# Side-chain swaps in a minibinder against a Phlebopus lectin domain

A tryptophan on a surface loop was the landmark of this site, which also offered a patch of nonpolar side chains and several acidic ones. The target was a ricin B lectin domain-containing protein from Phlebopus sp. FC_14, and the design was a 66-residue minibinder. Structures and outcomes alike came from computed models of the interface, not from measurement.

Target sequence: MSSPLPDGNYRIINVAYGNLDADLIDGYVIGGPTDSPSTTNVWTLKNVGANQVTLLNAYANNFASLFIKDESVAGSQTATTWALVSSKANEYLITVGDAQELAWKLLGPWVGAPVQLEASVKSDTTENWTFEPV

Starting binder: MSREFRRLKRFLRRLLRAARRRGVPVSGPDELERLLEDADEEDYEVLSAYLEEYSEAYYRWIMRNR

Backbone model:
Amino acid sequence: MSSPLPDGNYRIINVAYGNLDADLIDGYVIGGPTDSPSTTNVWTLKNVGANQVTLLNAYANNFASLFIKDESVAGSQTATTWALVSSKANEYLITVGDAQELAWKLLGPWVGAPVQLEASVKSDTTENWTFEPV
Amino acid sequence: MSREFRRLKRFLRRLLRAARRRGVPVSGPDELERLLEDADEEDYEVLSAYLEEYSEAYYRWIMRNR
């Protein structure tokens, strides 16, 4: 089933690099340790349309947003609406674009590794994320 | 030049600049700056090692100083 996740607070854990989650640090989303005691890795998901969500960072109180110039995900007061595309049970690509052509990708297995927008590939585990309720 | 290599250099330059601005203690920032000026794809592995080290140092510094 590809229905949206319910509104709530989540950690967004990378499938390929399962000790890392999406973490908003110094204005950019990077891979941070899932056992961090900080709320920089806690995201408030809100459904705002059919397969459309916003992700508000609990620490910075701003949204995960497309920074087109860098192909990065950055904090902004202007929200990007993301589409969650199911790849298999409990695993999602976080996509943008009319054809959902760009997805969040964690670029490496180390703390601080950047998250970038790349061509959507459902089979790429570095582009897949699980949403763990907080 | 590959997209991956350009992206590595871009991110590493941004990280180096941020670390210097904030005073994050990192290894060899002048050496890295010189390397980045003339880097080509043969330098990919050494730049990747810098990226890993700087990324973790930057993250830990930010989290300690919040």
């Amino acid at each position: 089933m590809s229905s949206p996740l319910p509104d709530g607070n989540y950690r967004i854990i990378n499938v390929a690099y399962g000790n890392l989650d999406a973490d908003l640090i110094d204005g950019y989303v990077i891979g941070g340790p899932t056992d961090s005691p900080s709320t920089t890795n806690v995201w408030t998901l809100k459904n705002v349309g059919a397969n459309q969500v916003t992700l508000l960072n609990a620490y910075a109180n701003n949204f995960a947003s497309l920074f087109i110039k860098d192909e990065s995900v950055a904090g902004s007061q202007t929200a990007t609406t993301w589409a969650l595309v199911s790849s298999k049970a409990n695993e999602y690509l976080i996509t943008v674009g009319d054809a959902q052509e760009l997805a969040w990708k964690l670029l490496g297995p180390w703390v601080g590794a950047p998250v970038q927008l790349e061509a959507s590939v459902k089979s790429d585990t570095t582009e897949n994320w699980t949403f763990e309720p907080v | 030049m590959s997209r991956e290599f350009r992206r590595l250099k871009r991110f590493l330059r941004r990280l180096l600049r941020a670390a210097r601005r904030r005073g994050v203690p990192v290894s060899g920032p002048d050496e890295l700056e010189r390397l980045l000026e003339d880097a080509d794809e043969e330098d990919y592995e050494v730049l990747s090692a810098y990226l890993e080290e700087y990324s973790e140092a930057y993250y830990r510094w930010i989290m300690r100083n919040r």

On the binder's first helix, arginines met target Asp26, Asp70, Glu71 and Glu118, while binder Phe11 rested on target Pro114. The third helix lay across target Trp110 and the nonpolar patch of Ile25, Ile30, Pro33 and Val111. Each mutant was made from, and compared with, the best design so far, called the baseline.

## 1. R14W and M63S

For the R14W/M63S mutant, predicted binding strength fell sharply. Trp14, on the binder's first helix, still lay against target Tyr28 but could not form arginine's salt bridge to target Asp70. On the third helix, binder Met63 had only grazed the target, as did Ser63. Either swap could have contributed, and new contacts elsewhere did not compensate.

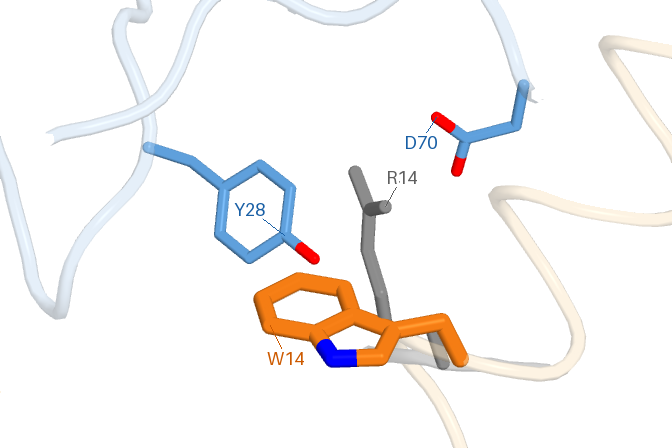
R14W near target Tyr28 and Asp70, with the old side chain gray, the new one orange and target residues blue. Throughout, dashed lines are the polar contacts of just the one model drawn; the discussion ignores those that don't recur across predictions.

## 2. Y59L

The Y59L mutant was predicted to be a far worse binder than the baseline. Binder Tyr59, on the third helix, had covered target Ile25, Ile30, Pro33 and Val111. With leucine, the binder could not be placed reliably, so its new contacts were unknown. The patch may have needed the broad tyrosine ring, beyond simple hydrophobicity.

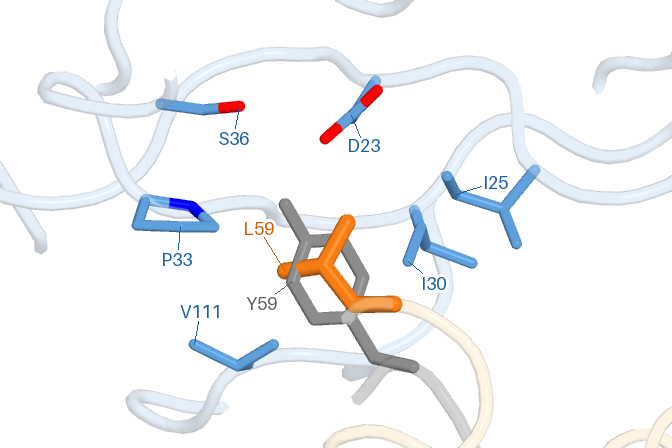
Y59L among target Ile25, Ile30, Pro33 and Val111.

## 3. F11Y and Y59L

In our computational screen, F11Y with Y59L was predicted to weaken binding greatly. Binder Tyr11 sat on target Pro114, as phenylalanine had. Binder Leu59 reached target Ile25, Ile30, Val111 and Gly112 but missed Pro33, and binder Ser55 lost its contact with target Gly112. Given the previous mutant, Y59L was the likelier cause.

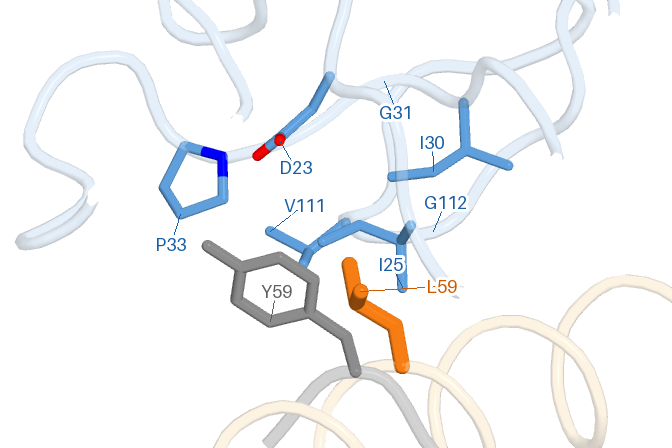
Y59L with target Ile25, Ile30, Pro33, Val111 and Gly112.

## 4. R10Y and S55D

Much weaker binding was computed for R10Y with S55D. Binder Arg10 had hydrogen-bonded to the backbone of target Asp70, whereas Tyr10 leaned on target Lys69 and Asp70. Binder Ser55 had hydrogen-bonded to target Trp110 and fitted against Gly112, but Asp55 hardly reached the tryptophan. The binder shifted, and its Leu51 and Glu52 also came off that ring. A charge may have been unwelcome so close to the loop, though neither swap was tested alone.

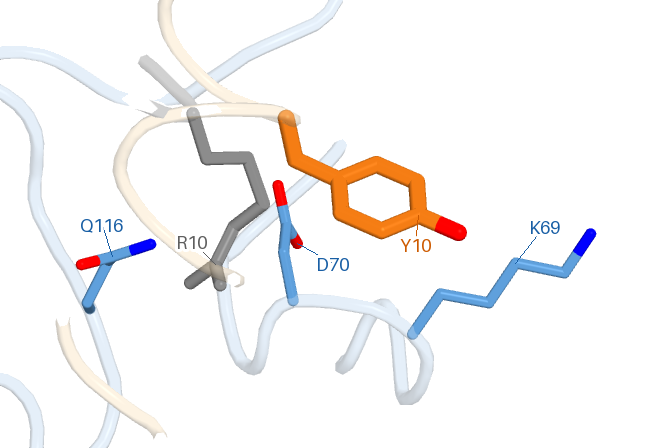
R10Y beside target Lys69, Asp70 and Gln116.

## 5. F11N

F11N likely made a better binder than the baseline, by prediction, and was carried forward. On the first helix, binder Asn11 lay against target Pro114 just as Phe11 had, so the contacts did not explain the gain. A smaller, polar side chain may simply have suited this spot better than an aromatic ring.

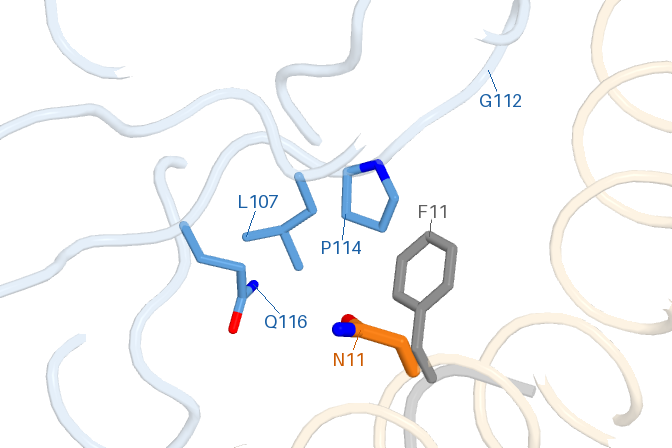
F11N near target Leu107, Pro114 and Gln116.

## 6. R3F and R7E

For the R3F/R7E mutant, modelled binding strength dropped steeply. Binder Arg3 had formed salt bridges with target Glu71 and Glu118, while binder Arg7 had paired with target Glu118 and lain along Leu107 and Gln116. The mutant gave no trustworthy placement. Removing positive charge and adding a carboxylate beside these glutamates plausibly turned attraction into repulsion.

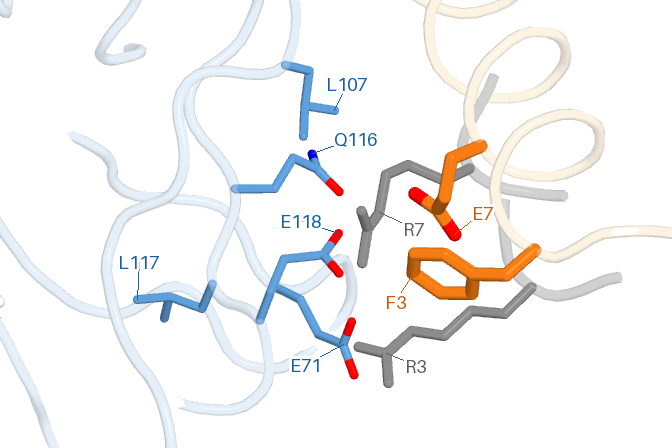
R3F and R7E with target Glu71, Leu107, Gln116 and Glu118.

## 7. R22W

The R22W mutant was expected to bind the target less well than the baseline. Binder Arg22, late in the first helix, had formed a salt bridge with target Asp26, which tryptophan only brushed. A bulky, neutral ring was apparently no substitute for the charge pair.

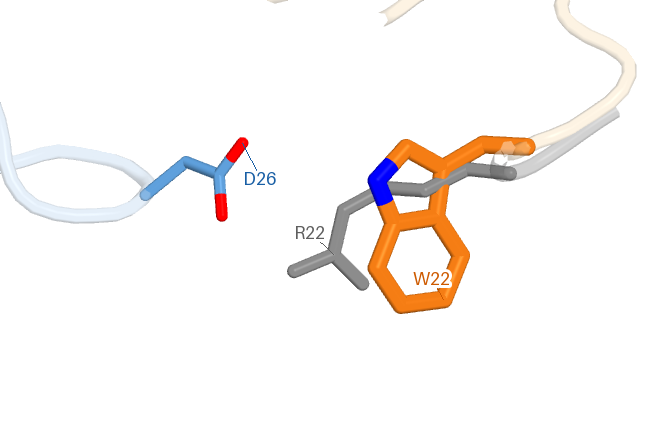
R22W beside target Asp26.

## 8. R3A and R22Y

The screen predicted that R3A with R22Y would weaken binding severely. Binder Ala3 made no lasting contact where arginine had paired with target Glu71 and Glu118, and binder Tyr22 merely skimmed target Asp26. Binder Arg7 also moved off target Leu107 to lie against Glu118. Losing salt bridges at both ends of the helix probably explained the drop, although each swap's share was unknown.

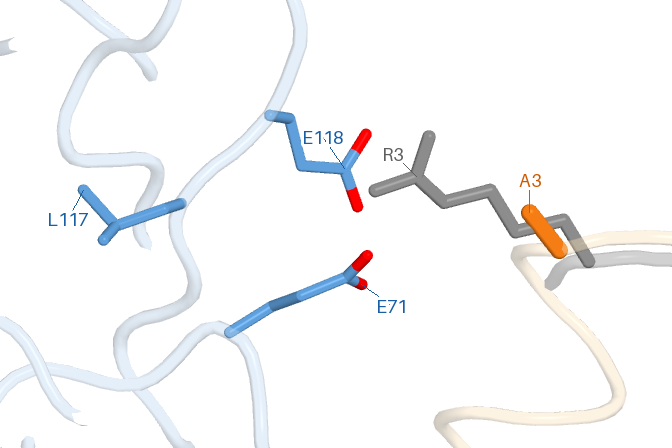
R3A near target Glu71, Leu117 and Glu118.

## 9. R66Q

Tighter binding was computed for R66Q, which joined F11N in the baseline. Arg66, at the binder's tail, had hydrogen-bonded to target Ser38 and target Tyr59 while resting on that tyrosine. Glutamine kept the packing and the bond to the serine, but not the bond to the tyrosine. A neutral amide evidently sufficed, though the contacts gave no reason for the improvement.

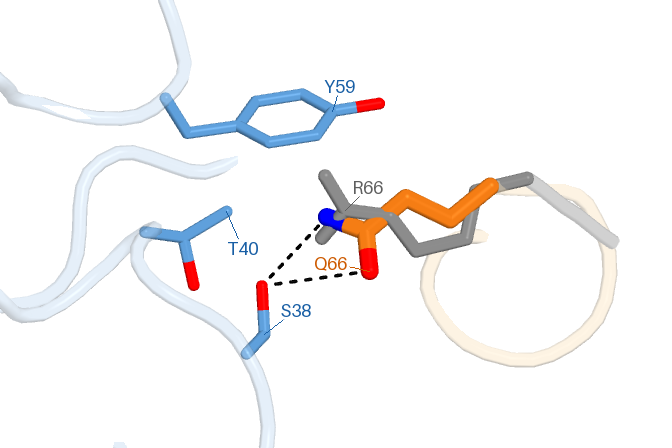
R66Q with target Ser38, Thr40 and Tyr59.

## 10. N11E and S55K

N11E with S55K likely made a far poorer binder than the baseline, according to the prediction. No dependable arrangement of the complex emerged. Binder Asn11 had touched target Pro114, and binder Ser55 had nestled against target Trp110 and Gly112. Like aspartate earlier, lysine may have been too large or too charged for the serine's place, but the added acid at position 11 could also have mattered.

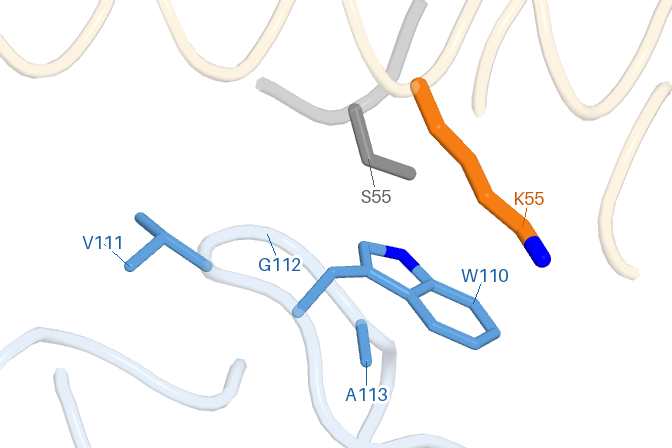
S55K beside target Trp110, Val111, Gly112 and Ala113.

## 11. R7Y and M63L

For the R7Y/M63L mutant, predicted binding strength shrank greatly. Binder Tyr7 gave up arginine's salt bridge to target Glu118 and its contact with Leu107, instead hydrogen-bonding to target Glu71 and lying against Gln116 and Glu118. Binder Leu63, like methionine, scarcely met the target. Binder Asn11 even gained a hydrogen bond to target Gln116, so added hydrogen bonds were a poor guide here. The rigid ring may have fitted badly, but its effect was not isolated.

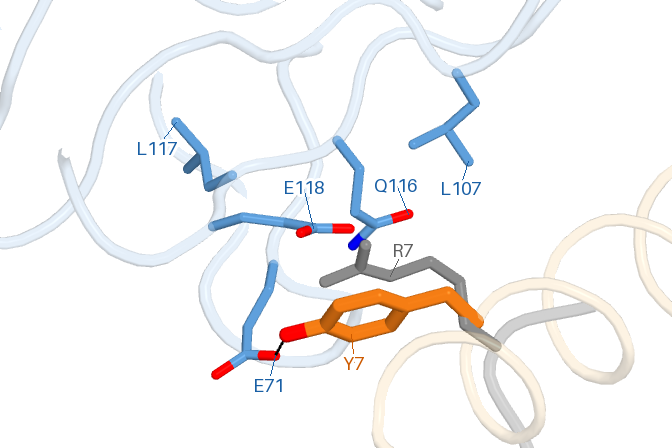
R7Y among target Glu71, Leu107, Gln116 and Glu118.

## 12. R22K

The R22K mutant was modelled as about as good a binder as the baseline, which kept its arginine. Binder Lys22 preserved the salt bridge to target Asp26. Set beside R22W, this suggested that positive charge mattered more here than the exact group carrying it.

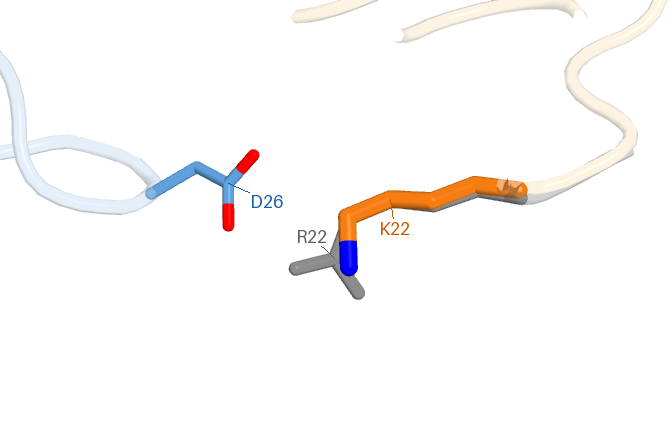
R22K next to target Asp26.

## 13. Y59H and I62M

In our screen, Y59H with I62M was predicted to weaken binding by a wide margin. Binder His59 gained a hydrogen bond to target Asp23 and still touched Ile25, Pro33 and Val111, but lost Ile30. Binder Met62 contacted target Ile25 and Asp26, as isoleucine had. Incomplete coverage of the nonpolar patch, seen also with leucine, was a plausible cause, though I62M could not be cleared.

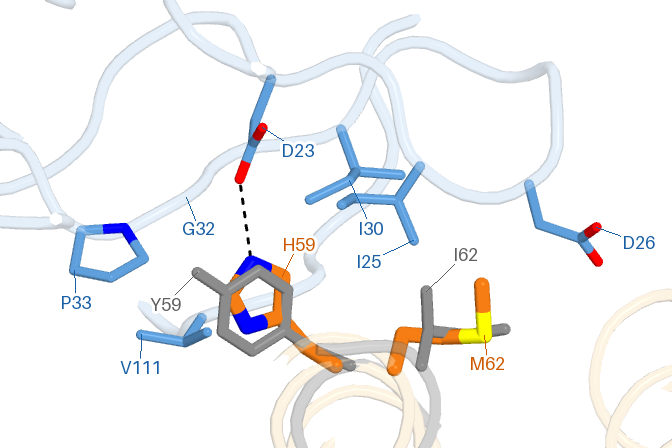
Y59H and I62M near target Asp23, Ile25, Asp26, Ile30, Pro33 and Val111.

## 14. N11H

Weaker binding was computed for N11H. Binder His11 stayed on target Pro114 and added a hydrogen bond to target Gln116. Nearby, binder Arg7 left target Leu107, and binder Arg10 traded its backbone hydrogen bond and packing at target Asp70 for a salt bridge. The ring may have unsettled its neighbors, consistent with asparagine also outperforming phenylalanine.

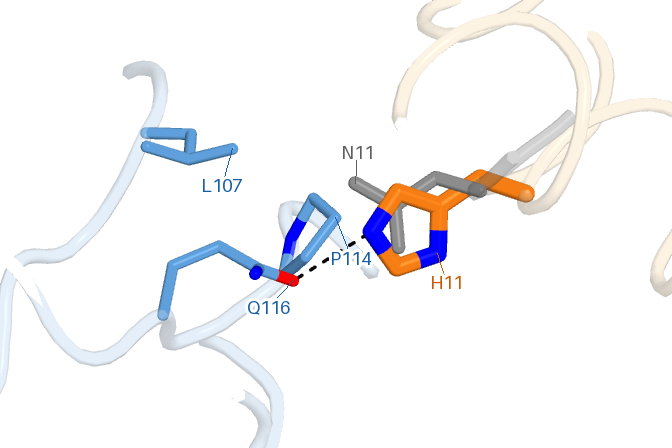
N11H with target Leu107, Pro114 and Gln116.

## 15. L51V

L51V left the binder likely on par with the baseline in predicted binding, and was not kept. On the third helix, binder Leu51 had touched target Trp110 and Pro114, while the shorter valine reached only the tryptophan. Binder Asn11 exchanged its contact with target Pro114 for a hydrogen bond to Gln116. Nonpolar contact with the tryptophan seemed to be enough at position 51.

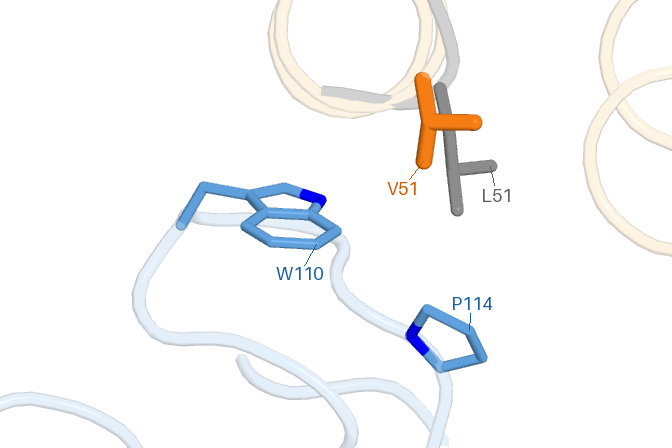
L51V beside target Trp110 and Pro114.

## 16. R60Y and I62F

For the R60Y/I62F mutant, predicted binding strength grew, and both swaps entered the baseline. Binder Arg60 had lacked a steady partner, whereas Tyr60 settled on target Val111. Binder Phe62 kept isoleucine's contacts with target Ile25 and Asp26 and extended to target Tyr59. Binder Met63 now lay against target Ser38 and Thr40, although binder Arg14 lost its salt bridge to target Asp70. Broader packing along the third helix probably drove the gain, with neither swap creditable alone.

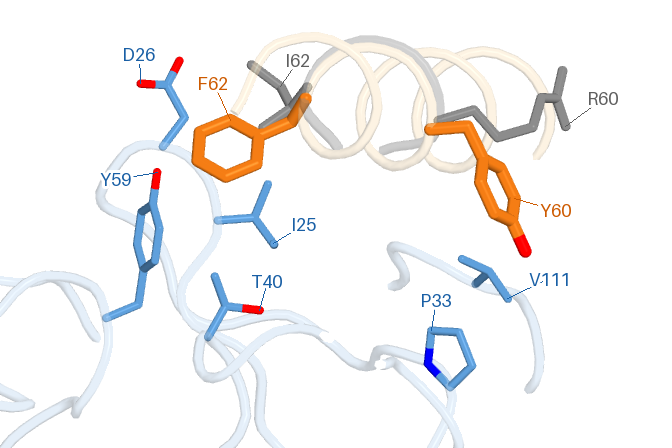
R60Y and I62F among target Ile25, Asp26, Tyr59 and Val111.

## 17. R7V and Y58V

The R7V/Y58V mutant was predicted to be a better binder than the baseline, and both swaps were kept. Binder Val7 still touched target Gln116 but lost Leu107 and the salt bridge to Glu118. Binder Tyr58 had packed against and hydrogen-bonded to target Asp26, whereas Val58 only grazed target Ile25. These losses did not explain the gain, but they suggested that neither original side chain was essential in this background.

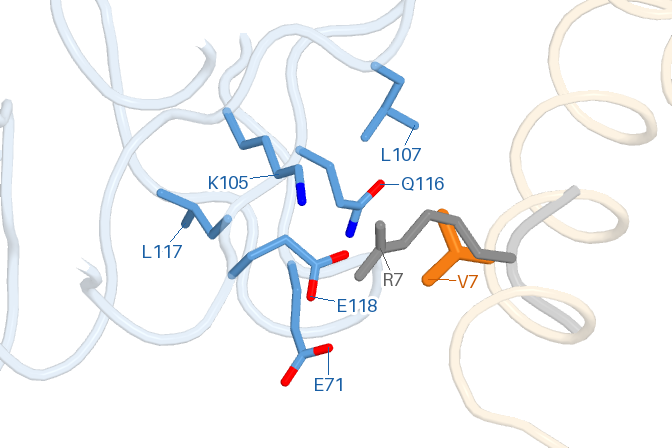
R7V near target Glu71, Leu107, Gln116 and Glu118.

## The best design

The best design carried R7V, F11N, Y58V, R60Y, I62F and R66Q. It was predicted to bind far better than the starting binder, and its interface was modelled with confidence.

Final sequence: MSREFRVLKRNLRRLLRAARRRGVPVSGPDELERLLEDADEEDYEVLSAYLEEYSEAVYYWFMRNQ

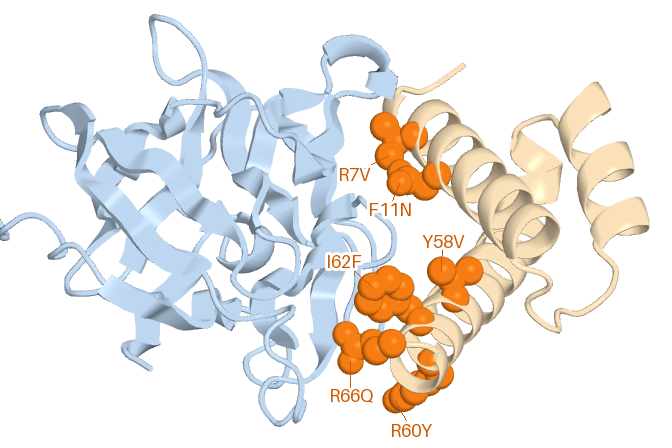
The whole final complex, with the target pale blue, the binder pale orange and side chains that differ from the start as orange spheres.

## What this target wanted from a binder

On the binder's third helix, the predictions favored tyrosine at position 59, spanning target Ile25, Ile30, Pro33 and Val111, with aromatic neighbors at 60 and 62 widening the contact. Against target Trp110, they favored a small hydrogen-bonding serine at binder position 55 and accepted leucine or valine at 51. At the tail, glutamine was preferred to arginine beside target Ser38.

On the first helix, they favored positive charge at both ends: binder Arg3 facing target Glu71 and Glu118, and arginine or lysine at 22 facing target Asp26. Binder Arg10 and Arg14 remained against target Asp70 and Tyr28, respectively. Compact side chains did well near target Pro114 and Gln116, namely asparagine at binder position 11 and valine at 7, the latter tested only with valine at 58.

The clearest things to avoid in the binder were leucine at 59, tryptophan at 22 and rings at 11. Mutants with charge at 55, histidine at 59, glutamate or tyrosine at 7, or no arginine at 3, 10 or 14 were also predicted to bind much more weakly, though that evidence came only from paired swaps.